Researcher: Which surface does this minibinder cover? Its target is an NADPH-dependent FMN reductase-like domain-containing protein from Streptomyces.

Target sequence: MLGLFAGATTDPFGELLLRALAVPGPSGIRIDLCQVPEDLPAHADRGTSSLPPQVQKLRALVADTHALLIALPEAGGPLPWPWSTALNWLGRPSPGSPLPALPTAVLTTEAGVTPLPCSFTSVEELLTSARCNLVGPRTVVPRAARALRPQPDGRVLVTDPGVMLRLLTHIHRTAAAARSATRDSGPQQ

Starting binder: MSESVSYLEESLRMLRGMGADPSILSESAKLYDKIVAGDATEEEIEEMEAIYEEFLDEQEELEEQQ

Modeller: The binder's three helices cover a target helix running from Pro161 to Arg173, plus neighbouring residues such as Leu21, Val23 and Arg155. The patch is largely nonpolar, with arginines around its edge. All structures and binding outcomes here are computed, not measured.

Researcher: The first variant has valine in place of Ile45, tyrosine in place of Met48 and phenylalanine in place of Tyr52. All three original residues touch target Leu165. Does this undermine what the starting design already does well?

Modeller: Yes, predicted binding falls sharply, and no reliable pose emerges. Reshaping three neighbours probably spoils the fit around Leu165, though none can be blamed individually.

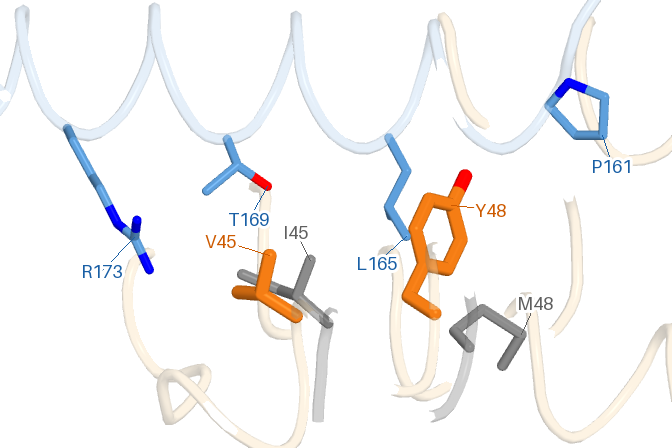
Valine in place of Ile45 and tyrosine in place of Met48, overlaid on the earlier pose, with old side chains gray, new ones orange and target residues, including Leu165 and Thr169, blue. Dashes in these pictures mark polar contacts in a single prediction; the discussion ignores those that don't recur across predictions.

Researcher: Take alanine in place of Leu8 and of Leu31, with methionine in place of Glu63. Only Leu31 steadily touches the target, at Leu165. Would this be expected to raise or lower binding?

Modeller: Lower it greatly, most likely. The binder cannot be placed with confidence. Trimming two leucines may hollow out its core as well as the interface.

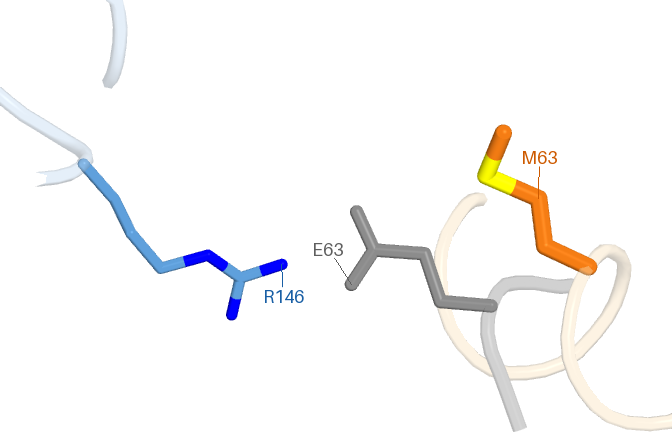
Methionine in place of Glu63, overlaid on the earlier pose, with target Arg146.

Researcher: Binder Glu10 forms a salt bridge with target Arg155, while Val36 meets target His172 and Ile45 meets target Leu165 and Thr169. Is binding better with phenylalanine in place of Glu10, isoleucine in place of Val36 and valine in place of Ile45?

Modeller: No, it's predicted to be far worse, with no dependable pose. Phenylalanine cannot keep the salt bridge and valine has less reach than isoleucine, so either might contribute.

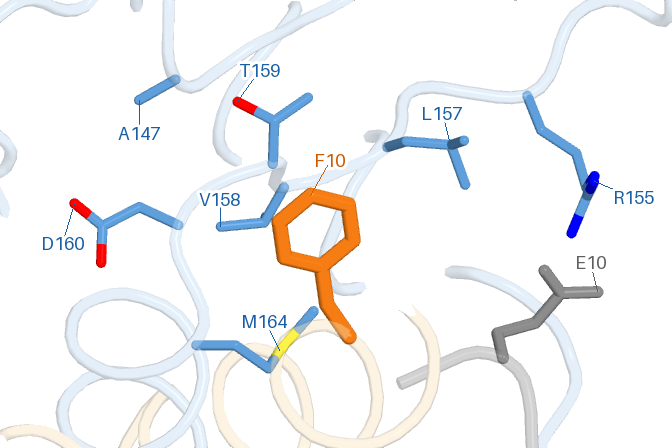
Phenylalanine in place of Glu10, overlaid on the earlier pose, with target Arg155 and Leu157.

Researcher: What about alanine in place of Glu10, giving up that bridge, and phenylalanine in place of Tyr52, which covers target Pro161, Gly162 and Leu165? Would this variant bind better or worse?

Modeller: Much worse, by prediction. Its placement is uncertain, so the contacts cannot separate the loss of the charge from the loss of the hydroxyl.

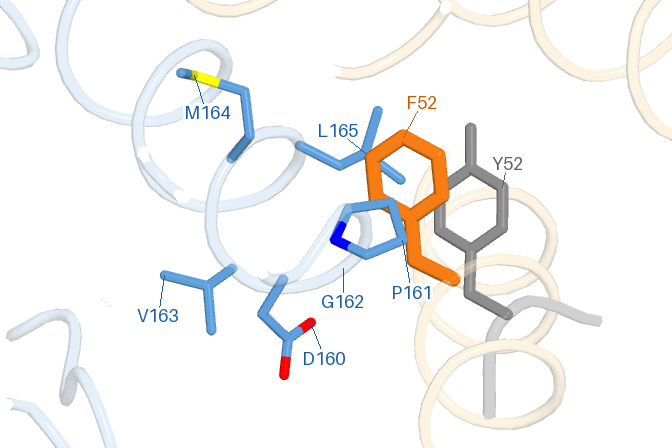
Phenylalanine in place of Tyr52, overlaid on the earlier pose, with target Pro161, Gly162 and Leu165.

Researcher: Suppose phenylalanine in place of Tyr52 comes instead with proline in place of Ser6, a loop residue without steady target contact. Does that undermine the running best?

Modeller: Yes, modelled binding is weaker. Phe52 keeps the tyrosine's partners, and Pro6 grazes target Pro24 and Pro26. Binder Glu10 picks up target Leu157, but Tyr7 loses its packing and hydrogen bond with target Leu21. The rigid proline may be displacing its neighbour.

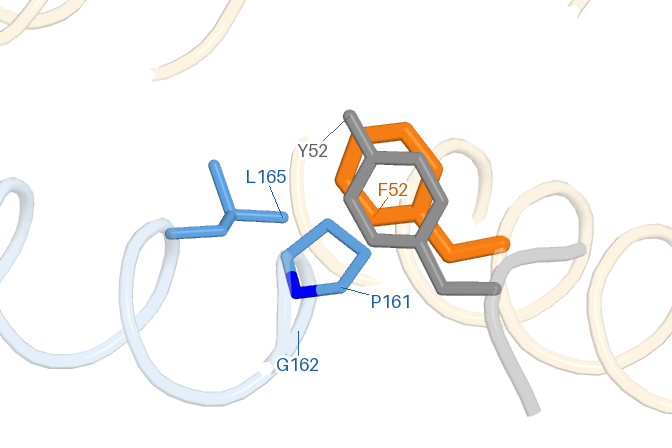
Phenylalanine in place of Tyr52, with target Pro161, Gly162 and Leu165.

Researcher: In the binder's first helix, Ser11 just reaches target Met164, and Leu15 rests on target Pro161. Would aspartate in place of Ser11 and histidine in place of Leu15 raise or lower binding?

Modeller: A steep drop is expected, and no convincing pose appears. Both bring polar groups toward nonpolar surface, where shedding water probably costs more than it returns.

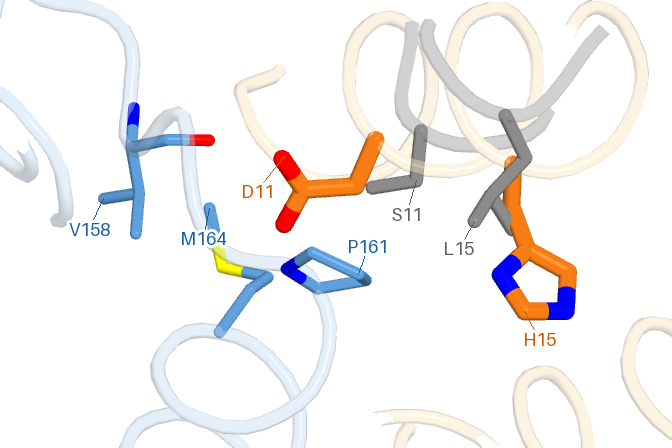
Aspartate in place of Ser11 and histidine in place of Leu15, overlaid on the earlier pose, with target Pro161 and Met164.

Researcher: Now take phenylalanine in place of that same Ser11, and leucine in place of Met14, which lies against target Thr159 and Pro161. Is binding better, or not?

Modeller: Far better in the prediction, and this becomes the running best. Phe11 spans target Pro161, Met164, Leu165 and Leu168, while Leu14 keeps the methionine's partners. Binder Met18 now reaches Pro161 and Tyr32 hydrogen-bonds to target His172, although Tyr7 and Ile35 give up some packing. The ring plausibly fills a nonpolar hollow that serine leaves empty, but the two replacements share the credit.

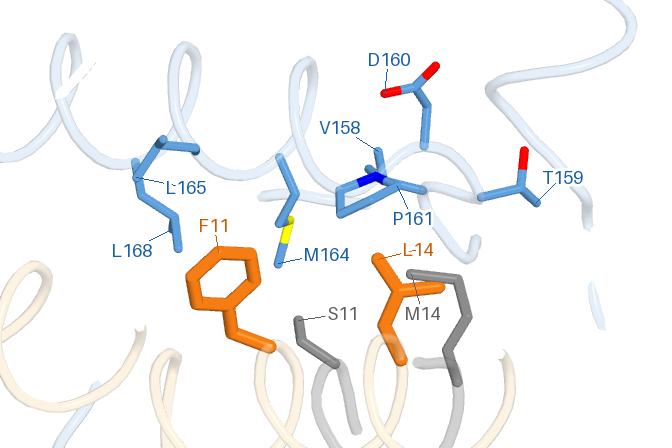
Phenylalanine in place of Ser11 and leucine in place of Met14, with target Thr159, Pro161, Met164, Leu165 and Leu168.

Researcher: On that design, consider lysine in place of Val5, which brushes target Val23 and Pro24, and arginine in place of Tyr52, which sits on target Pro161 and Leu165. Would it bind better or worse?

Modeller: Far worse than the running best, as computed, with no settled pose. Arginine's charge may be a poor substitute for an aromatic ring over those nonpolar residues.

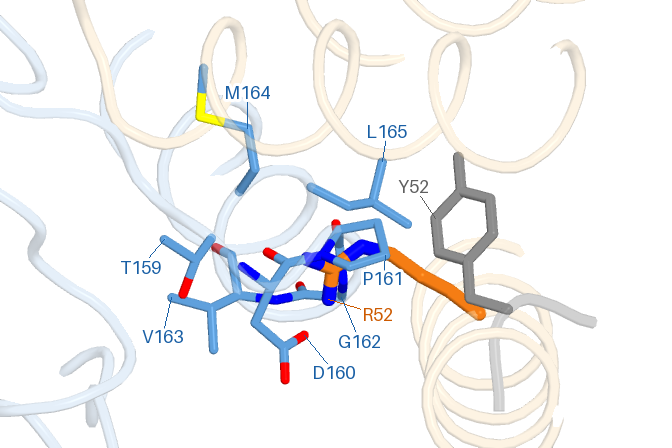
Arginine in place of Tyr52, overlaid on the earlier pose, with target Pro161 and Leu165.

Researcher: Binder Tyr7 hydrogen-bonds to the target's Leu21 backbone and nestles among its Val23, Ile29, Leu168 and Ile171. Binder Arg13 lies near target Arg155, and binder Leu31 touches target Leu165. Do methionine in place of Tyr7, aspartate in place of Arg13 and glutamate in place of Leu31 undermine the running best?

Modeller: Yes, severely, according to the prediction, which finds no trustworthy pose. Aspartate ought to suit a nearby arginine, but losing the tyrosine and putting charge beside Leu165 could outweigh that.

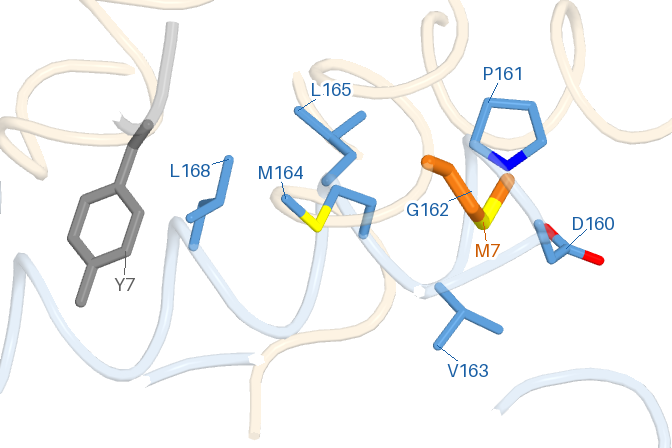
Methionine in place of Tyr7, overlaid on the earlier pose, with target Met164 and Leu168.

Researcher: Would valine in place of Leu14, phenylalanine in place of Met18 and methionine in place of Tyr52 raise or lower binding? All three current residues touch target Pro161.

Modeller: Lower it by a wide margin, the prediction says, leaving the pose unresolved. The replacements are all nonpolar, which suggests that shape also matters around Pro161.

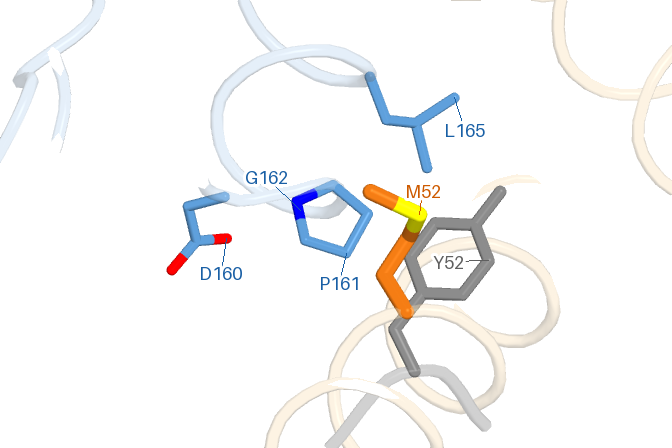
Methionine in place of Tyr52, overlaid on the earlier pose, with target Pro161 and Leu165.

Researcher: Staying beside target Pro161, is binding better with leucine in place of Met18 and arginine in place of Leu14, which also touches target Thr159?

Modeller: No, it's modelled as worse. Leu18 holds on to Pro161, but Arg14 only skims target Leu157 and Val158. The lost packing at position 14 is the likelier cause.

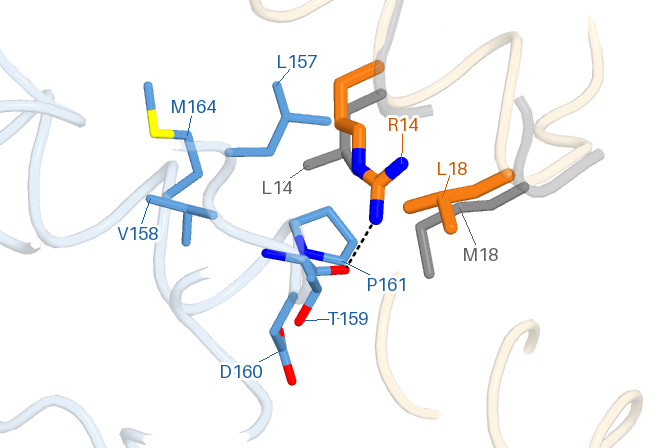
Arginine in place of Leu14 and leucine in place of Met18, with target Leu157, Val158 and Pro161.

Researcher: Binder Phe11 sits among target Pro161, Met164, Leu165 and Leu168, and binder Ile35 meets target Thr169 and His172. Would a variant with aspartate in place of Phe11 and leucine in place of Ile35 bind better or worse?

Modeller: The expectation is much worse, with no credible pose. Aspartate would leave the ring's space mostly empty and bury a charge there, probably a greater disturbance than the leucine.

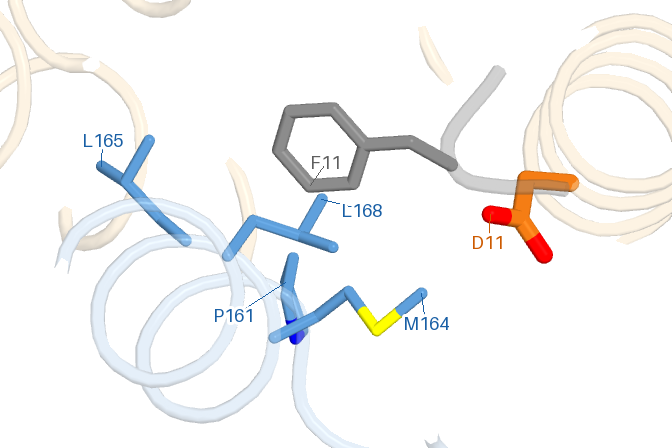
Aspartate in place of Phe11, overlaid on the earlier pose, with target Pro161, Met164, Leu165 and Leu168.

Researcher: In the binder's third helix, Glu49 forms a salt bridge with target Arg166, and Tyr52 covers target Pro161 and Leu165. Do phenylalanine in place of Glu49 and alanine in place of Tyr52 undermine the running best?

Modeller: Yes, computed binding drops heavily and the placement becomes unreliable. Removing both a charge pair and a broad ring likely leaves this helix too little grip.

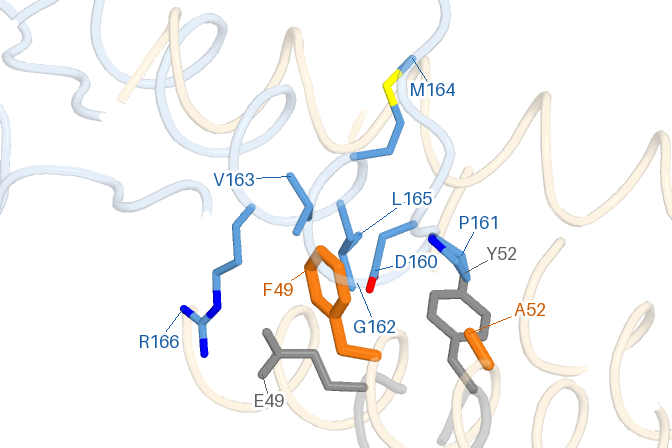
Phenylalanine in place of Glu49 and alanine in place of Tyr52, overlaid on the earlier pose, with target Pro161, Leu165 and Arg166.

Researcher: Consider serine in place of Val5, glutamate in place of Arg13 and isoleucine in place of Ala40. Val5 lightly touches target Val23 and Pro24, Arg13 is close to target Arg155, and Ala40 grazes target Arg173. Would this raise or lower binding?

Modeller: It is expected to raise it, and all three carry forward into the running best. The backbone of Ile40 hydrogen-bonds to Arg173, Ser5 brushes Arg155 and the target loop from Val23 to Pro26, and Glu13 has no steady partner. Binder Tyr7 gains target His172 and Glu10 gains target Val23, while Tyr52 leaves target Leu165. Relief of repulsion between the arginines and the new hydrogen bond may both help, but neither is isolated.

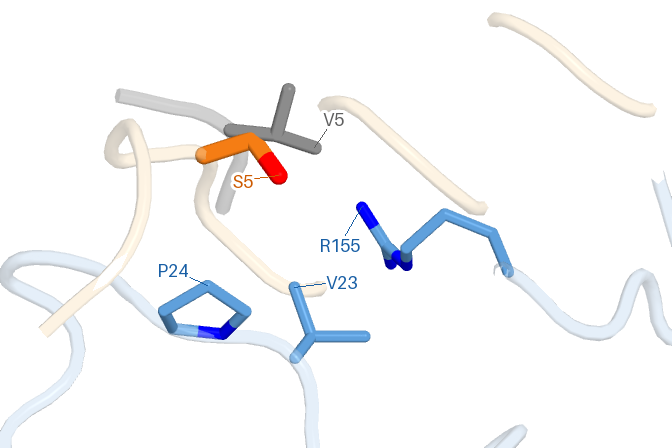
Serine in place of Val5, with target Val23, Pro24 and Arg155.

Researcher: Binder Ser2 has no lasting target contact, while Tyr7 hydrogen-bonds to the target's Leu21 backbone and touches its Val23, Ile29, Leu168 and His172. Is binding better with threonine in place of Ser2 and phenylalanine in place of Tyr7?

Modeller: No, it's predicted to be far worse. Thr2 remains without a partner. Phe7 keeps Leu168 but lacks the hydrogen bond and shifts to target Gly25 and Pro26, while binder Met48 loses target Leu165. The likely reading is that tyrosine's hydroxyl holds the ring in position.

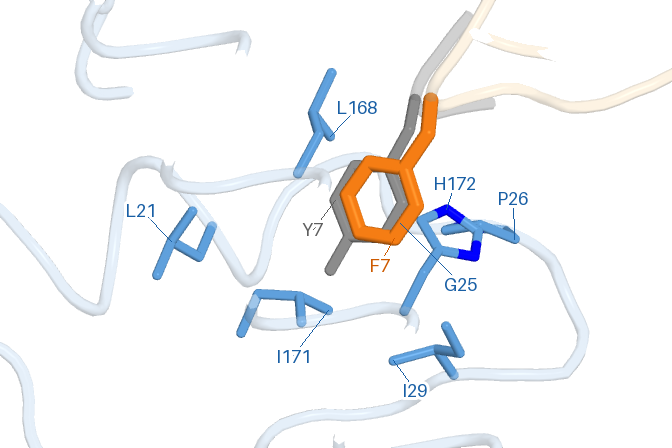
Phenylalanine in place of Tyr7, with target Leu21, Gly25, Pro26 and Leu168.

Researcher: Take leucine in place of Phe11, still lodged between target Pro161 and Leu168, and tryptophan in place of Ile35, which leans on target His172. Would this variant bind better or worse?

Modeller: Far worse, as modelled, and its pose is doubtful. Leucine may underfill the hollow, tryptophan may crowd His172, or both.

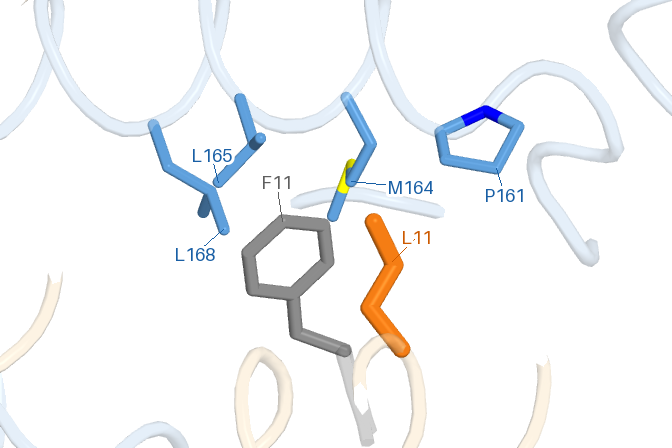
Leucine in place of Phe11, with target Pro161, Met164, Leu165 and Leu168.

Researcher: Binder Tyr32 lies against target Leu168 and hydrogen-bonds to target His172, while Glu49 pairs with target Arg166. Do threonine in place of Tyr32 and aspartate in place of Glu49 undermine the running best?

Modeller: Yes, the predicted loss is large. Thr32 makes no steady target contact, and Asp49 keeps the salt bridge but loses its packing against Arg166. Binder Leu8 and Ile35 move onto Leu168, while Val36 leaves His172. Both new side chains seem too short for their jobs.

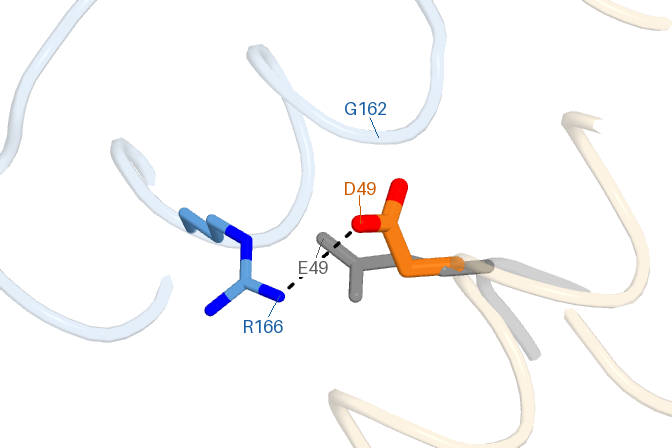
Aspartate in place of Glu49, with target Gly162 and Arg166.

Researcher: Binder Ser6 skims target Val23, Val36 meets target His172, and Ile45 touches target Leu165, Arg166 and Thr169. Would proline in place of Ser6, alanine in place of Val36 and valine in place of Ile45 be expected to raise or lower binding?

Modeller: Lower it, most likely. Pro6 settles against target Val23, Ser27 and Gly28, and binder Tyr7 gains a hydrogen bond to the target's Ile29 backbone. However, Ala36 hardly reaches His172 and Val45 loses Thr169, so thinner packing there may outweigh the gains.

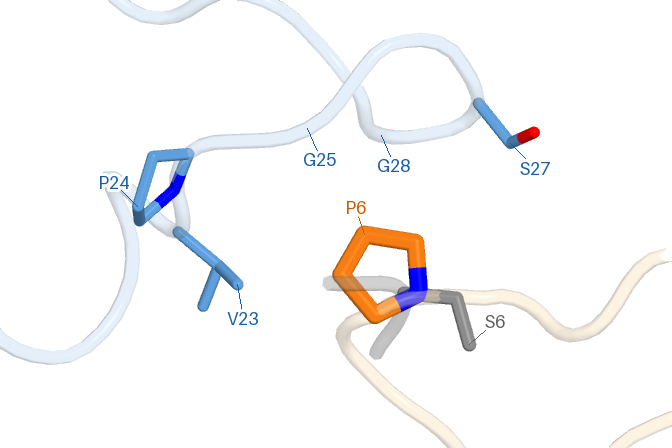
Proline in place of Ser6, with target Val23, Ser27 and Gly28.

Researcher: Which design is best overall?

Modeller: The one with serine in place of Val5, phenylalanine in place of Ser11, glutamate in place of Arg13, leucine in place of Met14 and isoleucine in place of Ala40. It is predicted to bind far better than the start, with a confidently modelled interface.

Final binder: MSESSSYLEEFLELLRGMGADPSILSESAKLYDKIVAGDITEEEIEEMEAIYEEFLDEQEELEEQQ

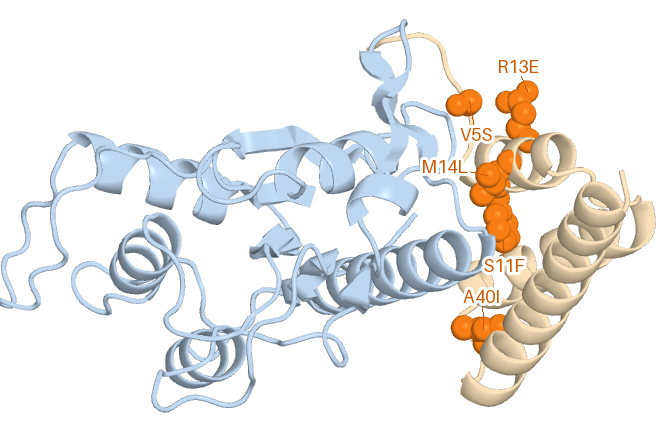
The whole final complex, with the target pale blue, the binder pale orange and side chains that differ from the start as orange spheres.

Researcher: What does this target want from a binder?

Modeller: The predictions favor close nonpolar cover of the target helix. That means phenylalanine at binder position 11, with Leu14, Leu15, Met18, Tyr52 and Leu56 around target Pro161, and binder Leu31, Ile45 and Met48 against target Leu165.

Toward the edges, they favor tyrosines that both pack and hydrogen-bond: Tyr7 to the target's Leu21 backbone, and Tyr32 to target His172, which binder Ile35 and Val36 also touch. The target's arginines are met by acidic or polar groups: Arg155 by binder Glu10, Arg166 by Glu42 and Glu49, and Arg173 by the backbone at position 40.

They disfavor charge on the nonpolar patch, shortened contact residues, loss of the Tyr7 hydroxyl and, more tentatively, positive charge near target Arg155. Because every variant combines replacements, these preferences for single positions remain inferences.